# Refining a minibinder against an Endozoicomonas rhodanese domain protein

The surface covered by this binder combines a helical face, where methionine, leucine and aromatic side chains lie among charged ones, with several neighbouring loops. It belongs to a rhodanese domain-containing protein from Endozoicomonas, and the binder is an 83-residue miniprotein.

Target sequence: MFGTWFKDPRMMACALIMFSATALACDDASMGDRLAAYNQHYPAISYPALRKAMDAGEVFIIDSNKAETFSNGHLPGAYSLVDRDNLKNKLPTLKNYPIVVYCGGPQCPSWFAGADFAVAQGYTNIMHYKGGLKDWKEQGDTLASGKN

Starting binder: MPSIEEIVYALAERRGIPIKSVVADYDENKLTITLANGNVITLYYDEENDLVLDDSVDGDYEEDAFEFHMLFMEYMRRYRRAQ

Computed backbone of the complex, before any changes:
């Protein structure tokens, strides 16, 4: 059964091509368009804006790192993407509630898995903290540890 | 179905991404791609949640990491269906 994974026709086309080694001939423009679409669709949030929203209790945060990384340090109040049932049970009732996704740092692509999960759950107000754990540490802010 | 290593090398050749080595660890669901410039992209497949996750917090390889991440995600999803 095709799920929400196949809502994007460009992702669908690439998926159909990937059954052979020659199917990796996906057009460069197609892959570049996908990266740009993720960056444009999920606007970035700065550290000061994120901290302000957290202090006000006005944001839901999804950590898109693997379980060991999450246990070693995550943004205070973040929920782990890999603890899927707990995450689903804690998601806010309002579908336009602000959601922030992040991972390890500016070069880490894993945050879009968190964004895709939030979209699949029906959320419409999703932002991306590109700086991730790296920027959080550089700002000198406190990390929480352990399981959520 | 071709191996993930074969597919990674094919993508890298097509995109002009110089690769030093590709190592797949099927027991740990891990894919390690060493670029010619020394940068290492480590990807982990979380089978329980059907997710590909980056196993590093540092690097200067966003575009390459994005392409390999999407490739590995599609590969592992098709691999699971074949099992």
């Amino acid at each position: 059964m095709f799920g929400t994974w196949f809502k994007d026709p460009r992702m669908m086309a690439c998926a159909l091509i990937m059954f052979s080694a020659t199917a990796l001939a996906c057009d460069d423009a197609s892959m570049g368009d996908r990266l740009a679409a993720y960056n444009q669709h999920y606007p970035a949030i700065s550290y000061p804006a994120l901290r302000k929203a957290m202090d006000a209790g006005e944001v839901f945060i999804i950590d898109s790192n693997k379980a060991e990384t999450f246990s070693n340090g995550h943004l205070p109040g973040a929920y782990s993407l890999v603890d899927r049932d707990n995450l689903k049970n804690k998601l806010p009732t309002l579908k336009n509630y602000p959601i922030v996704v992040y991972c390890g740092g500016p070069q880490c692509p894993s945050w879009f898995a968190g964004a895709d999960f939030a979209v699949a759950q029906g959320y419409t107000n999703i932002m991306h903290y590109k700086g991730g754990l790296k920027d959080w540490k550089e700002q000198g802010d406190t990390l929480a540890s352990g399981k959520n | 179905m071709p191996s993930i290593e074969e597919i990674v090398y094919a993508l890298a050749e097509r995109r002009g991404i110089p690769i030093k080595s590709v190592v797949a660890d099927y027991d740990e669901n891990k894919l390690t791609i060493t670029l010619a410039n020394g940068n290492v992209i480590t990807l982990y497949y979380d089978e329980e949640n059907d997710l590909v996750l980056d196993d590093s917090v540092d690097g200067d390889y966003e575009e390459d990491a994005f392409e390999f991440h999407m490739l590995f995600m599609e590969y592992m999803r098709r691999y699971r269906r074949a099992q």

At the start, the binder's second helix lay across target M31, R34, L35, Y38, P109 and F112. Its fourth strand ran past target K66 and L81, and its first helix reached target L24, A25 and D28. Below, target residues are always marked as such, and all others belong to the binder.

All structures and outcomes here were computed from models of the interface, and none was measured.

## Trial 1: I7D, L51G, F66Y and L71K

With I7D, L51G, F66Y and L71K in place, predicted binding was weaker than for the starting design. The variant could not be placed reliably on the target.

I7 had rested against target L24, which L71 also grazed. L51 had met target L81, and F66 had sat among target R34, L35, Y38 and F112. Adding charges near a leucine and removing a side chain could both cost hydrophobic contact, but no single replacement can be blamed.

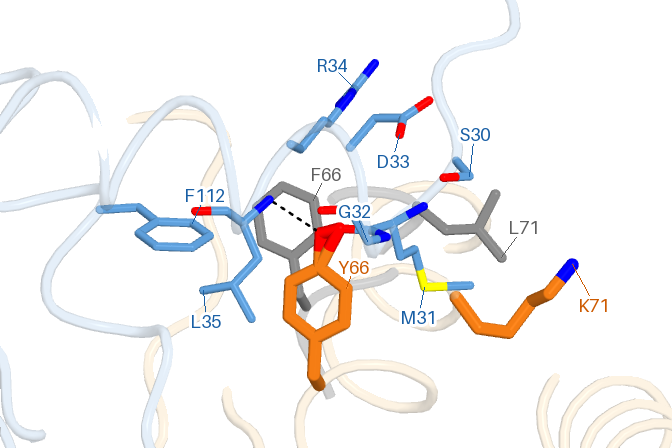
F66Y and L71K near target M31, R34, L35 and F112, with old side chains in gray, new ones in orange and target residues in blue. These views use one predicted model apiece and draw its polar contacts as dashes; the text goes by what most predictions agree on, which may be fewer bonds.

## Trial 2: R14K and E74Y

Predicted affinity went down with R14K and E74Y. In the first helix, R14 had touched target A25, while E74 in the second lay against target W5. Lysine keeps the charge and tyrosine could plausibly suit a tryptophan neighbour, but no dependable binding arrangement emerged to explain the loss. The starting design stayed ahead.

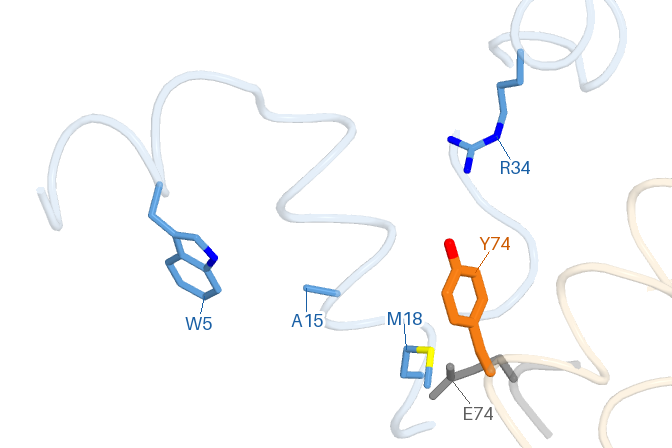
E74Y with target W5, A15, M18 and R34.

## Trial 3: H69Y

H69Y gave a binder predicted to be tighter than the starting design. H69, in the second helix, had leaned on target P109 and S110. Tyrosine kept those contacts and also reached target F112, probably because its larger ring covers more of this proline and phenylalanine patch. The first helix also gained contacts with target A21, A25 and C26. This became the best design so far.

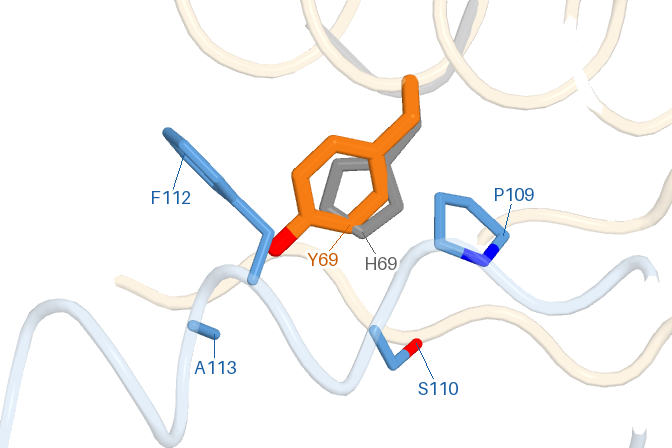
H69Y with target P109, S110, F112 and A113.

## Trial 4: R15V

Against the target, the R15V variant was predicted to perform worse than the best design so far. From the first helix, R15 had formed a salt bridge with target D28 and a hydrogen bond to its backbone. A valine side chain can do neither, which may be why the variant found no convincing position. R15 was kept.

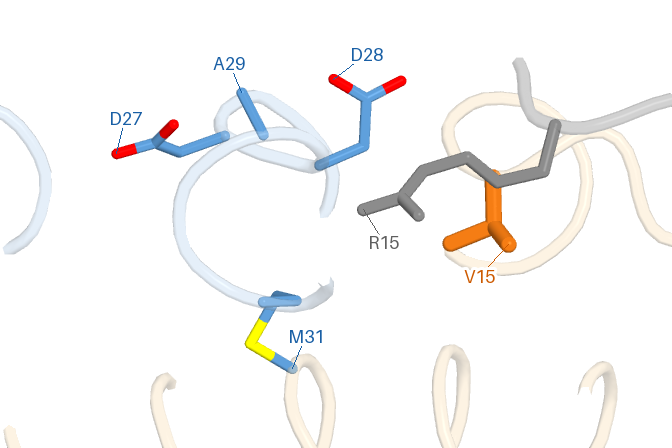
R15V, laid onto the earlier design's pose, with target D27, D28, A29 and M31.

## Trial 5: D46L and L71I

Introduced together, D46L and L71I lowered the predicted affinity. In the third strand, leucine at 46 settled against target V82, which aspartate had only brushed, and isoleucine at 71 kept leucine's contact with target L24. Elsewhere, P2 met target F19 and R78 lost a hydrogen bond to the backbone of target A15. These contacts do not clearly explain the decline, and the pair was dropped.

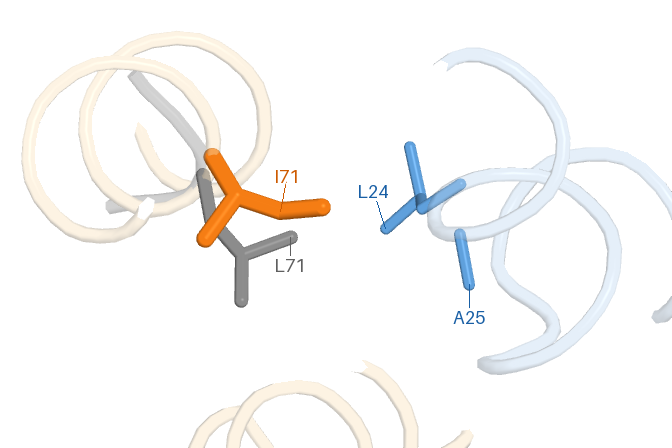
L71I with target L24 and A25.

## Trial 6: N29S and M73E

I'd call N29S with M73E a winner for predicted binding. Neither position 29, in the second strand, nor position 73, in the second helix, touched the target consistently before or after. The same P2 gain and R78 loss appeared as in trial 5, with the opposite outcome, so the contacts leave this result unexplained. Both replacements were carried forward.

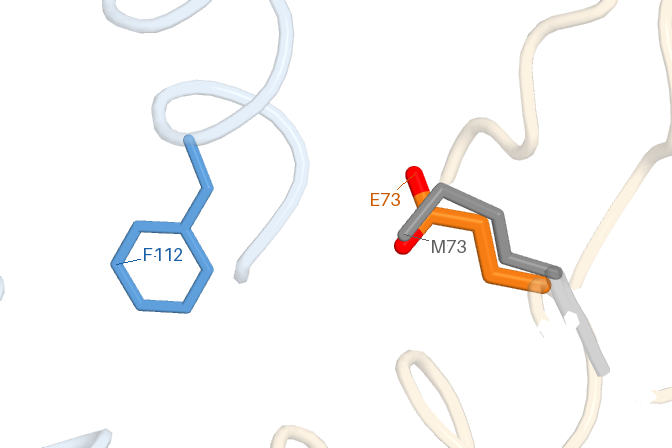
M73E with target F112.

## Trial 7: G59E and F66P

With G59E and F66P in place, predicted binding was about the same as for the best design so far. F66 had contacted target M31, R34, L35 and F112, whereas proline met target P109 and the binder shifted. Loop position 59 went from skimming target Q107 to skimming target K134.

D60 gained a salt bridge with target K134, while E62 lost its bridge with target K130 and its contact with target Q107, and V57 left target G104. Gains and losses may have cancelled, and neither replacement was adopted.

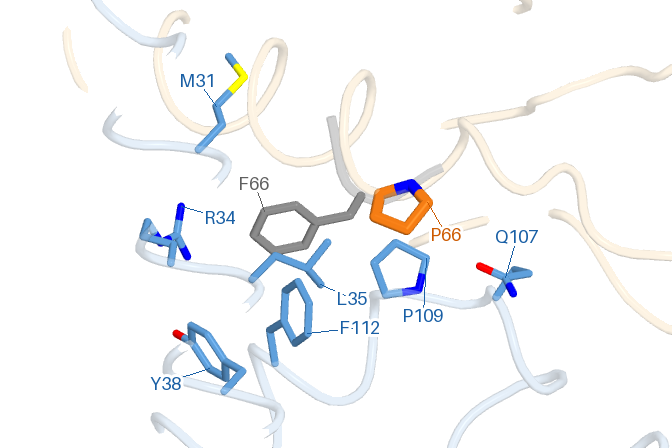
F66P with target M31, R34, L35, Y38, Q107, P109 and F112.

## Trial 8: A65L

Predicted affinity fell sharply with A65L. A65, in the second helix, had lightly touched target Q107 and P109, and the larger leucine only grazed target Q107. Although L51 gained target A113, I7 and A10 lost target A21, and N49 lost its hydrogen bond to the backbone of target V82. Such distant changes suggest that the extra bulk disturbed the binder's seating. Alanine stayed.

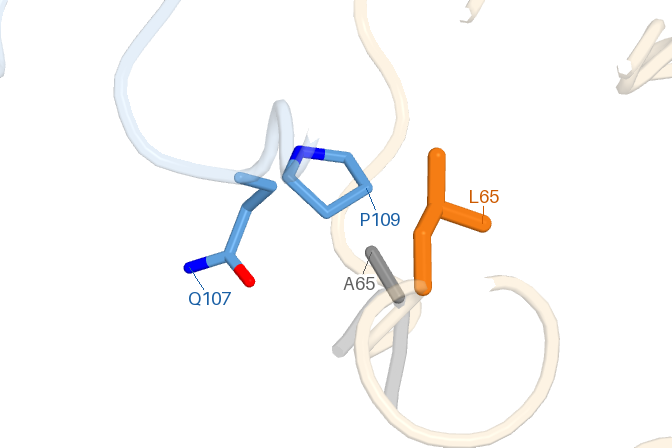
A65L with target Q107 and P109.

## Trial 9: L51Y, V57D, E67F and Y69M

The combination of L51Y, V57D, E67F and Y69M was predicted to bind far more loosely than the best design so far. Previously, L51 had met target L81, V57 had met target G104, E67 had brushed target M31, and Y69 had covered target P109 and S110.

The variant gave no trustworthy complex and was discarded. Losing the ring that helped in trial 3 is a plausible contributor, but the other replacements could matter as much.

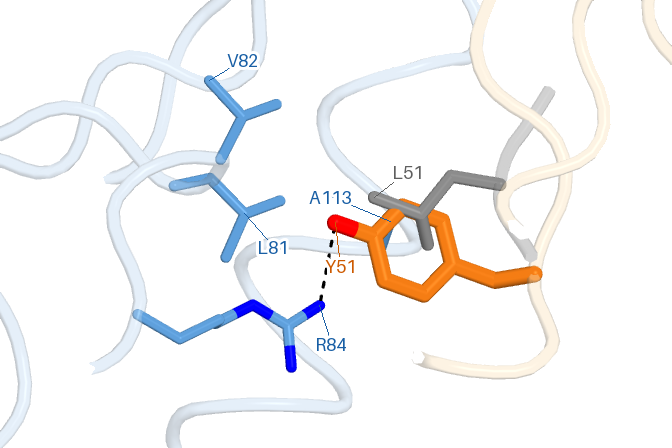
L51Y with target L81, V82, R84 and A113.

## Trial 10: E62Q and F66I

Against the target, the variant with E62Q and F66I performed worse in the prediction. Neutral glutamine gave up the salt bridge from loop residue E62 to target K130 and hardly reached target Q107. Of phenylalanine's partners, isoleucine kept only target L35.

The binder shifted, separating Y44 from target K66 and V57 from target G104. Unlike in trial 7, nothing new appeared to offset the losses, which may explain the difference. The pair was set aside.

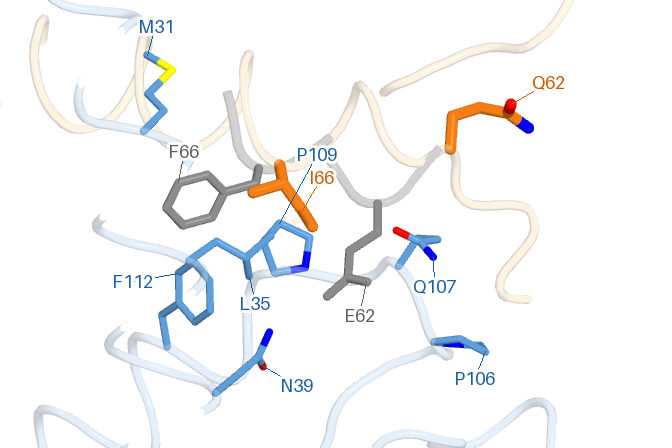
F66I and E62Q with target M31, L35, Q107, P109 and F112.

## Trial 11: I7L, E62S, A65S and F66P

Introduced together, I7L, E62S, A65S and F66P improved the predicted affinity. Leucine at 7 kept target L24 but let go of target A21, and serine at 62 gave up the salt bridge with target K130. S65 settled on target P109, while P66 traded phenylalanine's broad reach for target P109 and F112.

The binder shifted, bringing Y61 onto target G104 and C108, and M70 onto target L35, though P2, A10 and Y44 lost contacts. Compact side chains may have allowed a closer fit around target P109. No replacement earns the credit alone, and all four entered the best design so far.

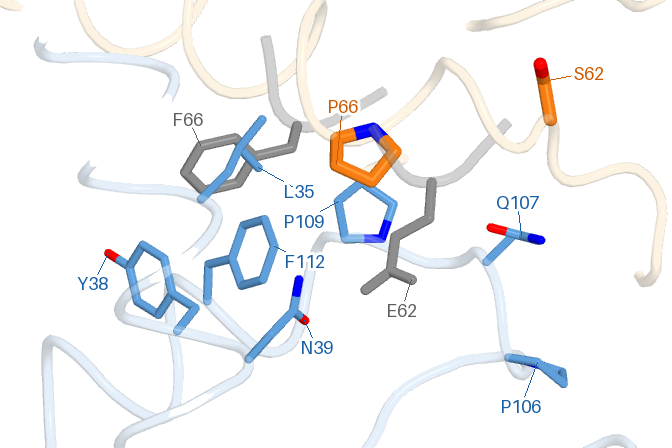
F66P and E62S with target L35, Y38, Q107, P109 and F112.

## Trial 12: P2Y, R15H, V52F and E63N

I'd call P2Y, R15H, V52F and E63N a heavy loser for predicted binding. P2 and V52 had only skimmed target A21 and A113 respectively, E63 had rested on target Q107, and R15 had paired with target D28.

The variant's placement was too uncertain to read new contacts. Histidine is shorter than arginine and mostly uncharged, so the loss fits trial 4, although the new aromatic rings might also have been hard to accommodate. Nothing was kept.

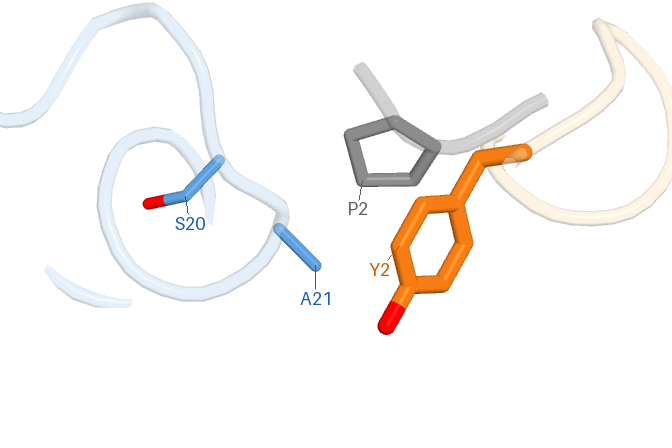
P2Y, laid onto the earlier design's pose, with target S20 and A21.

## Trial 13: L11V and L51S

With L11V and L51S in place, predicted binding was much weaker than for the best design so far. Position 11 only grazed target D28 either way. In the fourth strand, L51 had nestled against target L81 and R84, and serine exchanged that packing for a hydrogen bond to target R84.

An exposed hydrogen bond competes with water and may be poor payment for lost hydrophobic contact. E73 also came close to the like-charged target D116. Both leucines were retained.

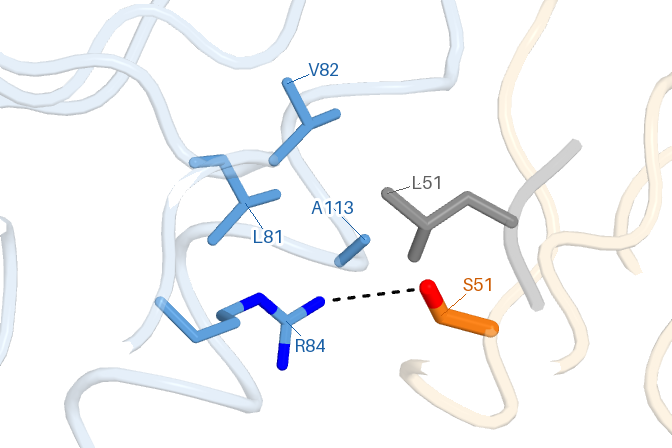
L51S with target L81, V82, R84 and A113.

## Trial 14: M70H

Predicted affinity dropped steeply with M70H. From the second helix, M70 had reached target M31, R34, L35, Y38 and F112. Histidine held only target M31 and R34, and the binder shifted, taking L7 off target L24 and onto target F19. A flexible, nonpolar methionine probably moulds to this largely hydrophobic patch better than a rigid, polar ring. M70 stayed.

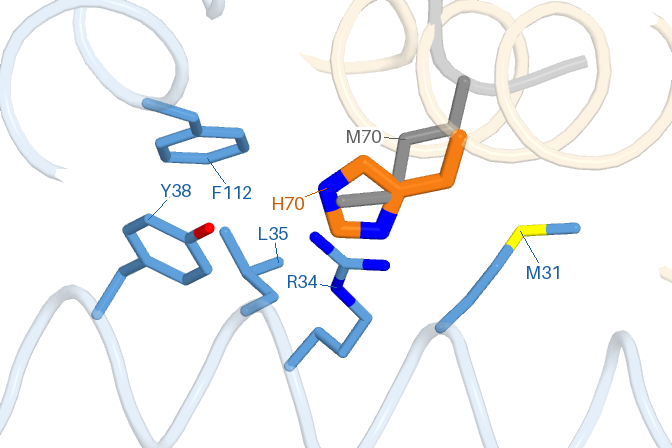
M70H with target M31, R34, L35, Y38 and F112.

## Trial 15: L7I, S62E, P66F and E73M

L7I, S62E, P66F and E73M, all returns to starting residues, gave a binder predicted to be looser than the best design so far. The binder shifted, I7 regained target A21, and F66 spread across target L35, Q107, C108, P109 and F112. However, E62 did not recover its salt bridge, and M73 lost one that E73 had by then formed with target R34.

That lost charge pair may have contributed, and wider contact at 66 did not ensure a better prediction. The reversions were dropped.

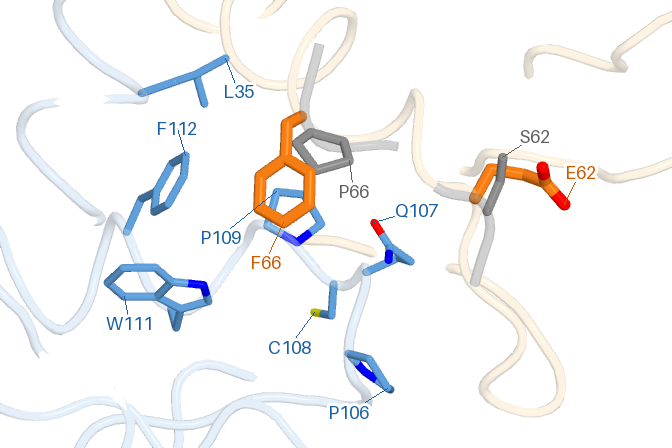
P66F and S62E with target L35, Q107, C108, P109 and F112.

## Trial 16: K20E and L53F

Against the target, the variant with K20E and L53F was predicted to perform better than the best design so far. Position 20, in the first strand, made no consistent target contact in either form. In the fourth strand, L53 had touched only target K66, while phenylalanine also covered target S64, N65 and V82.

L51 gained target V82 as N49 lost its hydrogen bond there. A broad ring lying across these loops is the likelier explanation, though it was not tested apart from K20E. Both were kept.

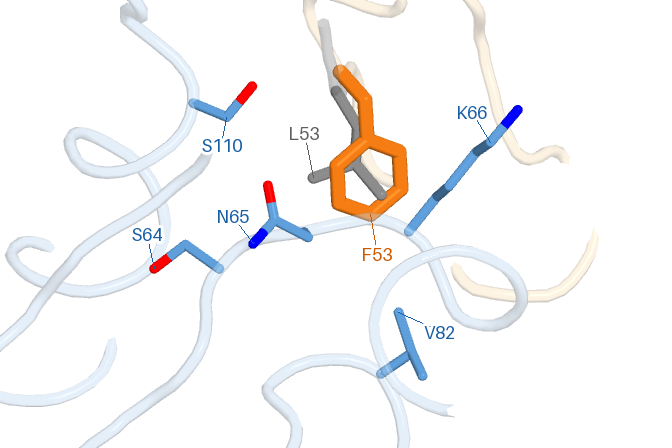
L53F with target S64, N65, K66, V82 and S110.

## What this target wants from a binder

The design from trial 16 was the best overall, with a confidently modelled interface and far better predicted binding than the start. It carried I7L, K20E, N29S, L53F, E62S, A65S, F66P, H69Y and M73E.

Final binder: MPSIEELVYALAERRGIPIESVVADYDESKLTITLANGNVITLYYDEENDLVFDDSVDGDYSEDSPEFYMLFEEYMRRYRRAQ

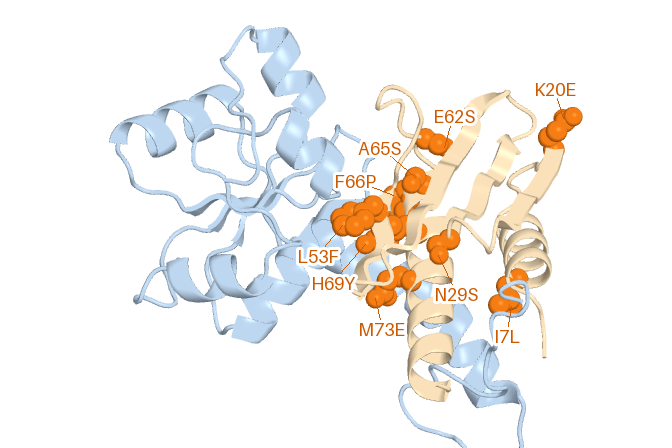
The final complex, with the target in pale blue, the binder in pale orange and side chains that differ from the start as orange spheres.

The clearest preferences came from single replacements. The predictions favor methionine at 70 against target M31, L35, Y38 and F112, tyrosine at 69 over target P109 and S110, arginine at 15 beside target D28, and a small residue at 65.

Combined replacements give more tentative support to leucine at 51 against target L81 and V82, phenylalanine at 53 across target S64 to K66, and proline at 66 in the company of L7, S62 and S65. Y61 on the target's G104 to C108 loop, D54 at target S110 and D55 paired with target K66 also carried the final interface, but were never varied.

The predictions argue against bulk at 65, a polar ring at 70 and removing the positive charge at 15. Every variant that replaced L51 also fared worse, though always alongside other changes.